Scientist: How does the starting design, a 74-residue minibinder, sit on gas vesicle protein K from Bacteria candidate phyla?

Target: MRELEALRTELERRVAAETPRWNADPEDVQRSVAKLVLTLVDFLRKLFEKQAIRRMEAGTLTPKETEALGLALMRLEETIRDLARRFDLAPEDLKLDLGPLGRLS

Starting binder: DDDDDDDEEILKKIIFFLEKLQMILEDVKELAKEEDEKSKTKKTKRKVVYLQFLKEVLKVLQKEFEKMFKILFP

Structure prediction before any mutation:
Amino acid sequence: MRELEALRTELERRVAAETPRWNADPEDVQRSVAKLVLTLVDFLRKLFEKQAIRRMEAGTLTPKETEALGLALMRLEETIRDLARRFDLAPEDLKLDLGPLGRLS
Amino acid sequence: DDDDDDDEEILKKIIFFLEKLQMILEDVKELAKEEDEKSKTKKTKRKVVYLQFLKEVLKVLQKEFEKMFKILFP
């Protein structure tokens, strides 16, 4: 999928490119990298959530599996929100902004 | 079935994405090691602490994704 490849390339590029700026403004770099990481993680969470819904609709999950997925997804969402607050990031800051992918969000 | 093919494509995307997350984790870990060896200033110390914190967060998140992956893609 082009969206995932574009995201991967941007993350790799961003991690490599931000190292020189750490000496100039480390708090700005910290927030920028945190934003990128949390955006990736939140996007992954949404993909897993969609797959969980598809499995539930297909009847291929046991009740125990459904409960485990619900708890894991809830913990993940809470963790993302907590980290976003720690880095002073709003929900709109976690939208994908990867050119064409940014237009789709 | 076409639905089965779509599930395989989603699985490939998720596996690919998890591998890239792991690569980012390893890059962050190596940067933290390099900066720890050179830690002599307040800015360098803050950078090392941040990279170590980010590493630990990513490890926890990766474990949660792996648990969900085993259930969703048996």
């Amino acid at each position: 999928m082009r969206e995932l490849e574009a995201l991967r390339t941007e993350l790799e590029r961003r991690v490599a490119a931000e190292t020189p700026r750490w000496n100039a403004d480390p708090e700005d770099v910290q927030r920028s990298v945190a934003k990128l990481v949390l955006t990736l993680v939140d996007f992954l969470r949404k993909l897993f959530e969609k797959q969980a819904i598809r499995r539930m609709e297909a009847g291929t999950l046991t009740p125990k599996e459904t409960e485990a997925l619900g708890l894991a997804l809830m913990r993940l969402e809470e963790t993302i929100r907590d980290l976003a607050r720690r880095f002073d990031l709003a929900p709109e800051d976690l939208k994908l902004d990867l050119g064409p992918l940014g237009r789709l969000s | 079935d076409d639905d089965d093919d779509d599930d395989e494509e989603i699985l490939k995307k998720i596996i690919f994405f998890l591998e890239k997350l792991q690569m980012i984790l390893e890059d962050v870990k190596e940067l933290a090691k390099e900066e720890d060896e050179k830690s002599k200033t307040k800015k360098t110390k803050r950078k090392v602490v941040y990279l170590q914190f980010l590493k630990e967060v990513l490890k926890v998140l990766q474990k949660e994704f792996e648990k969900m992956f085993k259930i969703l893609f048996p």

Colleague: Its two helices lie against a largely hydrophobic, helical surface. Binder Phe17 touches target Leu4 and Leu40, while binder Phe65, Met68 and Leu72 gather around target Phe48. All structures and binding changes here are computational predictions, not observations.

Scientist: Suppose I skip the binder replacements Asp3 to Gly, Phe53 to Gln and Leu58 to Met. Am I missing a better design?

Colleague: No, predicted binding is about the same, so the start remains the baseline. Gly3 gives up a marginal contact, Gln53 loses target Leu83, and Met58 takes over leucine's contact with target Val37.

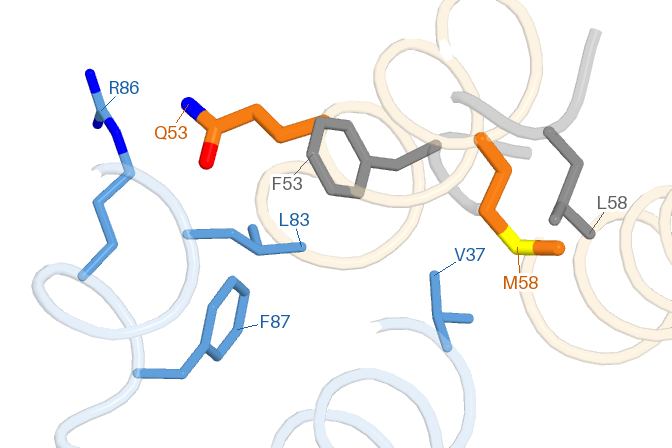
Phe53 to Gln and Leu58 to Met near target Val37 and Leu83, with old side chains gray, new ones orange and target residues blue. In every panel, a dashed line is a polar contact in that particular model; the text counts only contacts that most of the models share.

Scientist: How do Leu54 to Gln and Leu61 to Phe affect the favourability of binding?

Colleague: It goes up in the model, making this the baseline. The pose shifts, and Phe61 keeps target Val41, Leu76 and Thr79 while adding Leu38, Ile80 and Leu83. Gln54 loses target Val37, so the larger ring filling a hydrophobic hollow is the likelier cause, though it isn't isolated.

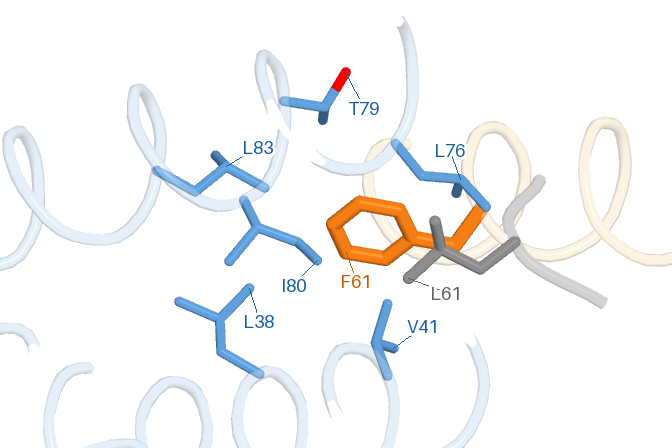
Leu61 to Phe among target Leu38, Val41, Leu76, Thr79, Ile80 and Leu83.

Scientist: Val57 to Trp with Phe65 to Lys: good idea or bad?

Colleague: Bad; predicted binding drops sharply, with no reliable pose. Val57 touches target Leu83 in the baseline, and Phe65 lies against target Val41, Leu44, Phe48 and Leu76. Burying a charge there is probably costly, and tryptophan may be too bulky.

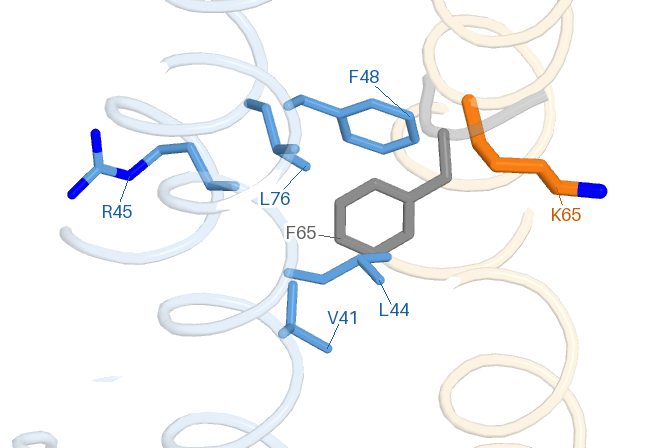
Phe65 to Lys near target Val41, Leu44, Phe48 and Leu76.

Scientist: Is binding impaired by Lys45 to Ser, Met68 to Tyr and Leu72 to Gln?

Colleague: Yes, severely in the prediction, and the placement becomes uncertain. Lys45 has no stable contact to lose, but Met68 and Leu72 both cover target Phe48 and Leu69. A rigid ring and a polar amide may suit that greasy patch poorly.

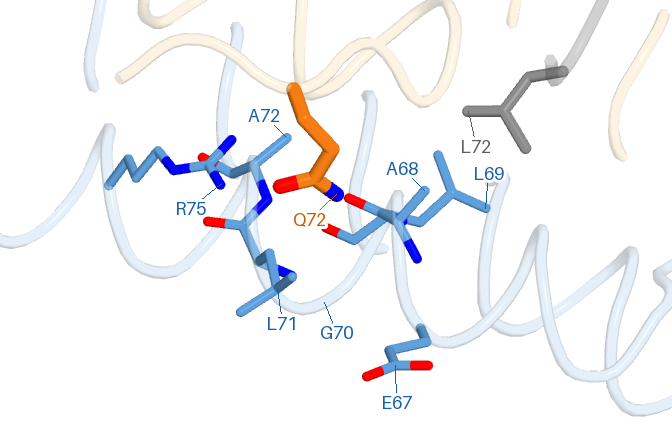
Leu72 to Gln, overlaid on the earlier pose, near target Ala68, Leu69 and Ala72.

Scientist: Are Ile24 to Val and Ser39 to Pro likely to hurt the interaction?

Colleague: No, they are predicted to help, and become part of the baseline. Val24 keeps isoleucine's contact with target Leu36, and loop position 39 has no steady contact either way. Binder Asp5 gains a salt bridge to target Lys50. Proline might stiffen the loop, but the replaced residues' contacts don't explain the gain.

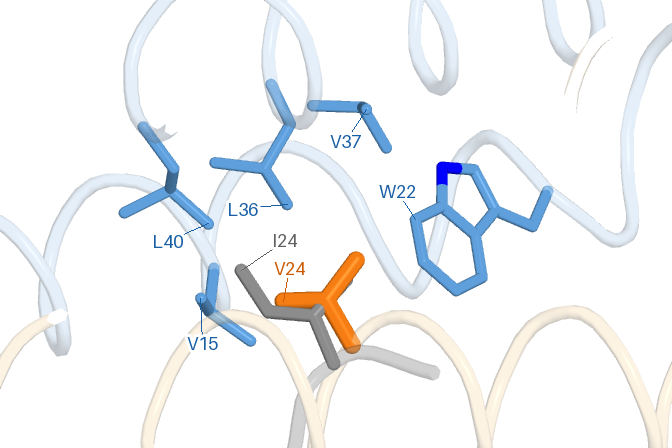
Ile24 to Val near target Leu36, Val37 and Leu40.

Scientist: A design with Phe16 to Leu and Phe65 to Met binds about as well as the baseline. True or false?

Colleague: False; it is predicted to bind far worse, without a dependable pose. Baseline Phe16 meets target Leu4, Leu7, Arg8 and Leu11, and Phe65 fills the patch by target Phe48. Both replacements stay hydrophobic, so ring size or shape may matter.

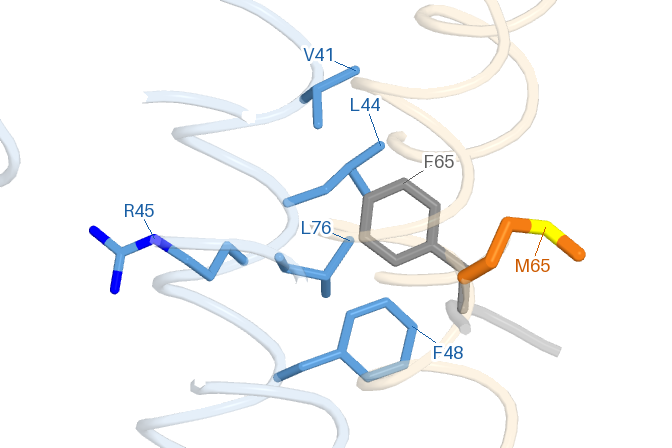
Phe65 to Met, overlaid on the earlier pose, near target Val41, Leu44, Phe48 and Leu76.

Scientist: Would dropping Glu30 to Lys with Tyr50 to Phe cost me a better binder?

Colleague: No, modelled binding is about equal, so the baseline stands. Binder position 30 has no steady contact with either charge. Phe50 keeps target Gln30 and adds Val33 and Phe87, with no evident payoff.

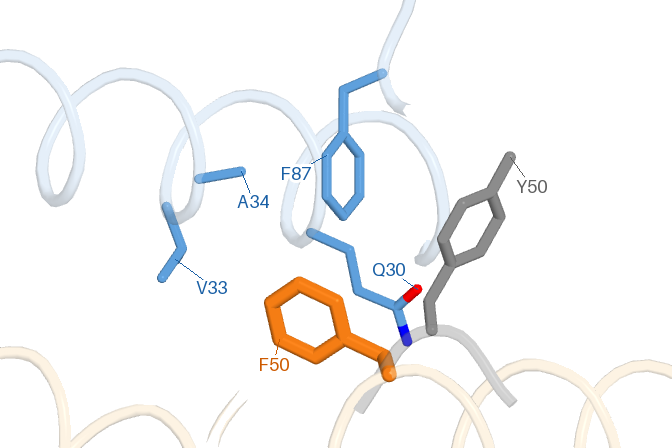
Tyr50 to Phe near target Gln30, Val33 and Phe87.

Scientist: What do Phe17 to Ile, Lys20 to Phe and Glu64 to Tyr do to binding?

Colleague: Its computed favourability falls steeply, and the binder sits differently. Position 17 trades a broad patch including target Leu40, Phe43 and Leu44 for Phe48. Lys20 and Glu64 lose their salt bridges to target Glu12 and Arg75, and neither new ring finds a steady partner. The blame can't be apportioned.

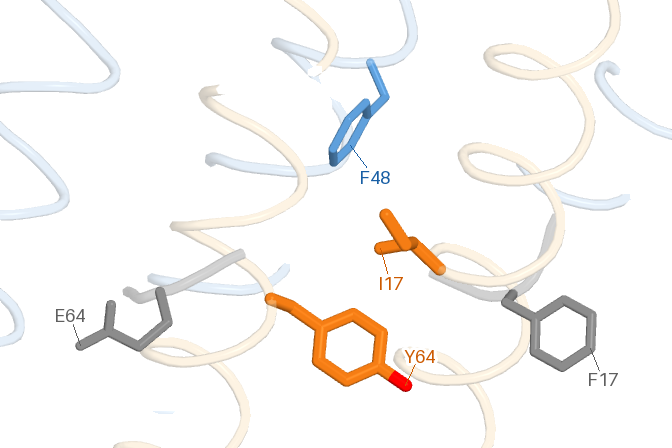
Phe17 to Ile and Glu64 to Tyr, with the old binder overlaid on the new pose and target Phe48 drawn.

Scientist: Is Ile10 to Asp with Phe16 to Val a good idea?

Colleague: No, predicted affinity plunges and no pose is convincing. Baseline Ile10 rests on target Lys50 and Gln51, and Phe16 on the leucines of the target's first helix. Aspartate removes nonpolar surface, valine has less reach, and both favour helices less.

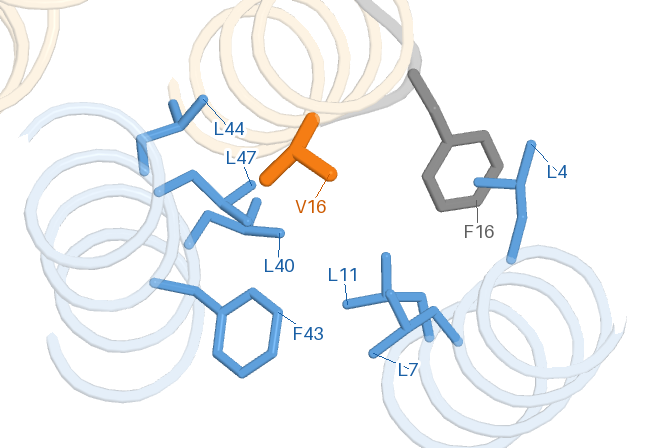
Phe16 to Val, overlaid on the earlier pose, near target Leu4, Leu7 and Leu11.

Scientist: Do Leu18 to Met, Tyr50 to Phe and Gln54 to Met impair binding?

Colleague: Not at all; predicted binding is greatly enhanced, giving a new baseline. In a shifted pose, Met18 adds target Phe48 to Leu44, Met54 moves from target Val33 to Val37, and Phe50 adds target Trp22, Val33 and Phe87. Phe50 brought no gain earlier, so the flexible, nonpolar methionines, or the combination, may be responsible.

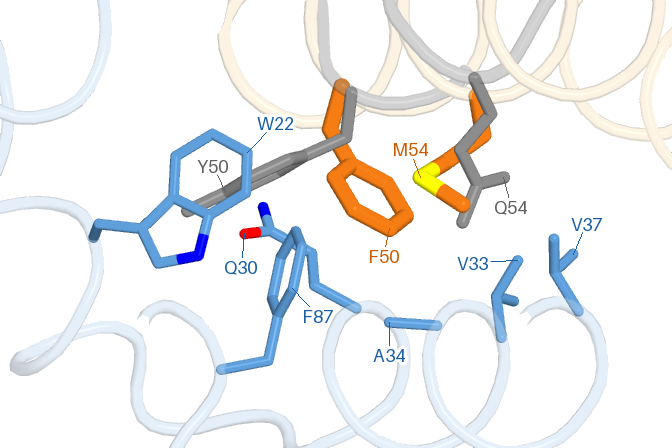
Tyr50 to Phe and Gln54 to Met near target Trp22, Val33, Val37 and Phe87, with the old binder overlaid on the new pose.

Scientist: Would Asp6 to Ile, Lys13 to Glu and Phe69 to Leu hurt?

Colleague: No, the modelled interaction stays about level, and the baseline holds. Ile6 still touches target Arg54, without the salt bridge. Glu13 keeps target Leu47 and Leu69 keeps target Phe48, suggesting these contacts accept varied side chains.

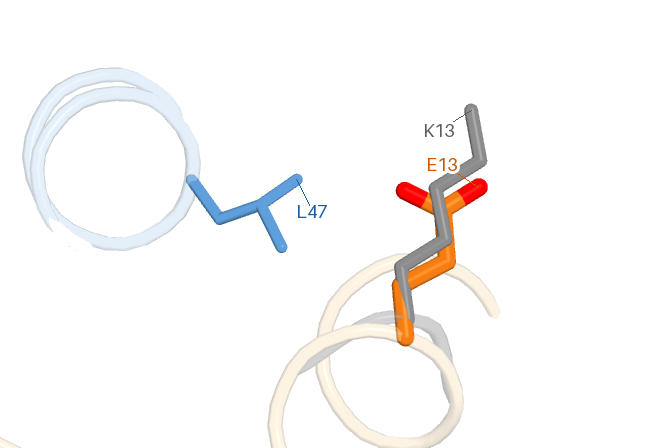
Lys13 to Glu beside target Leu47.

Scientist: Leu58 to Tyr with Phe65 to Leu matches the baseline. True or false?

Colleague: False; predicted binding is much worse. Tyr58 loses target Val37. Leu65 keeps target Leu44 and Phe48 but no longer reaches Val41, Arg45 or Leu76, plausibly leaving the pocket underfilled.

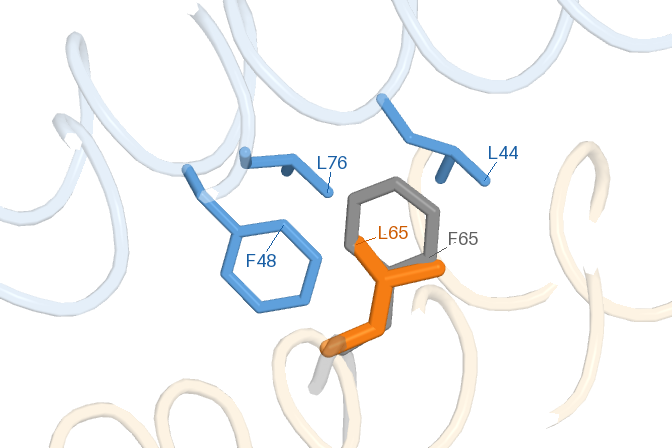
Phe65 to Leu near target Leu44, Phe48 and Leu76, with the old binder overlaid on the new pose.

Scientist: If I leave out Phe17 to Gly with Leu51 to Phe, do I miss an improvement?

Colleague: No, it is expected to bind about the same, so the baseline stays. Gly17 only grazes target Leu40, Phe43 and Leu44 and loses Leu96 and Leu98. Phe51 reaches target Val29, where leucine had no steady partner. That may compensate, but the contacts don't really explain why losing the ring costs so little.

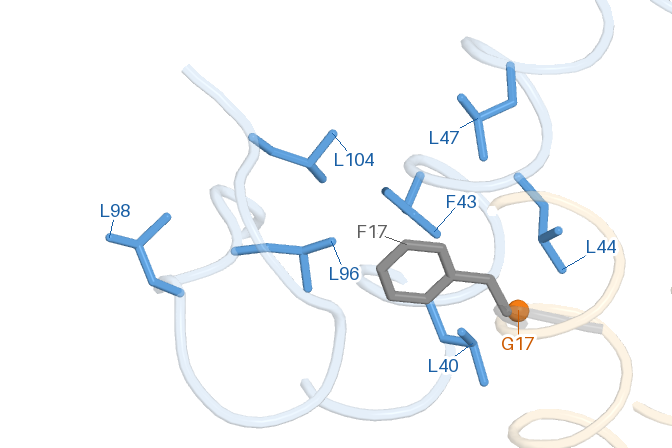
Phe17 to Gly near target Leu40, Phe43, Leu44, Leu96 and Leu98.

Scientist: How is binding affected by Lys13 to Ile, Leu21 to Trp and Arg46 to Trp?

Colleague: It becomes far less favourable in the model. Ile13 adds target Leu4, and Trp46 swaps a like-charge approach to target Arg21 for packing around Trp22. But Trp21 moves from target Leu40 and Leu44 to Val37 and Val41, and binder Met18 loses that Leu44 too. Extra bulk may be displacing the helix.

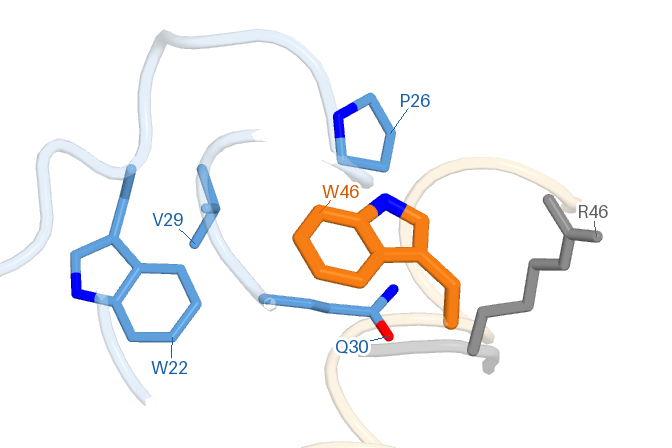
Arg46 to Trp near target Trp22, Pro26, Val29 and Gln30, with the old binder overlaid on the new pose.

Scientist: Phe50 to Glu and Phe73 to Asn: good or bad?

Colleague: Neither; predicted binding holds steady, as does the baseline. Glu50 retains only target Gln30, while Asn73 replaces packing on target Gln51 with a hydrogen bond. Neither ring seems essential.

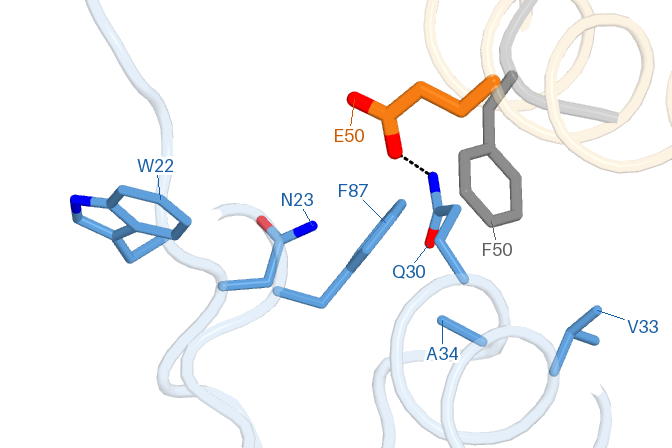
Phe50 to Glu near target Trp22, Gln30, Val33 and Phe87.

Scientist: Do Lys47 to Val and Val60 to Leu impair binding?

Colleague: No, it's preserved in the prediction, and the baseline is kept. Val47 trades a salt bridge to target Glu27 for packing on Trp22, and Leu60 loses target Glu3, Leu4 and Leu7. As the pose shifts, binder Arg46 picks up that salt bridge, perhaps compensating.

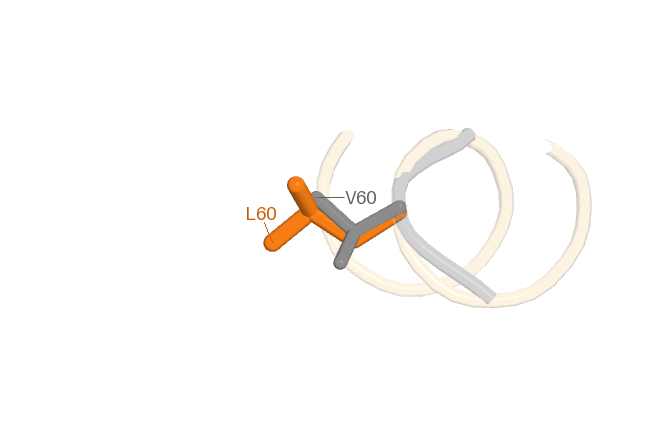
Val60 to Leu, with the old binder overlaid on the new pose and no target residue near enough to draw.

Scientist: Which design comes out best, and what does this target want?

Colleague: The one carrying Met18, Val24, Pro39, Phe50, Met54 and Phe61, with a confidently modelled interface and far better predicted binding than the start.

Final binder: DDDDDDDEEILKKIIFFMEKLQMVLEDVKELAKEEDEKPKTKKTKRKVVFLQFMKEVLKVFQKEFEKMFKILFP

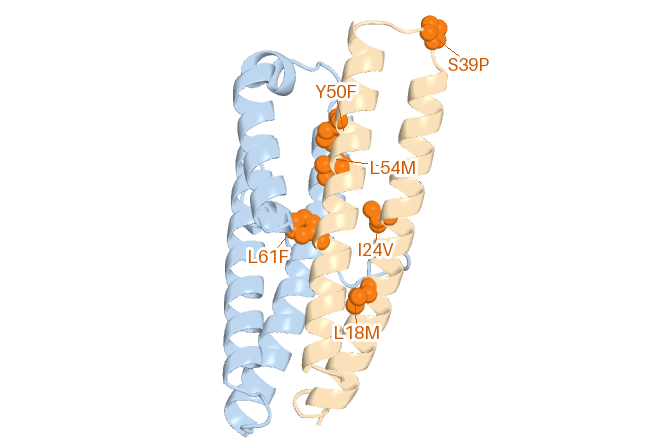
The whole final complex, with the target pale blue, the binder pale orange and side chains changed from the start as orange spheres.

Colleague: The predictions favour a well-fitted hydrophobic core. Keep phenylalanine at binder positions 61 and 65, against target Val41 and Leu76, and aliphatic Met18, Met68 and Leu72 around target Phe48. Met54 and Leu or Met at binder position 58 suit target Val37, and Leu21 suits target Leu40 and Leu44. Binder positions 6, 13, 47, 50, 69 and 73 look more forgiving, and individual salt bridges seem exchangeable.

Every design replacing binder Phe65 or Phe16 fares far worse in the predictions, so retain both, although Phe16 is not among the final contacts. Avoid polar side chains in the core, and be wary of large rings at binder positions 21, 57, 58 and 68. Since the replacements all come in groups, these preferences remain inferences.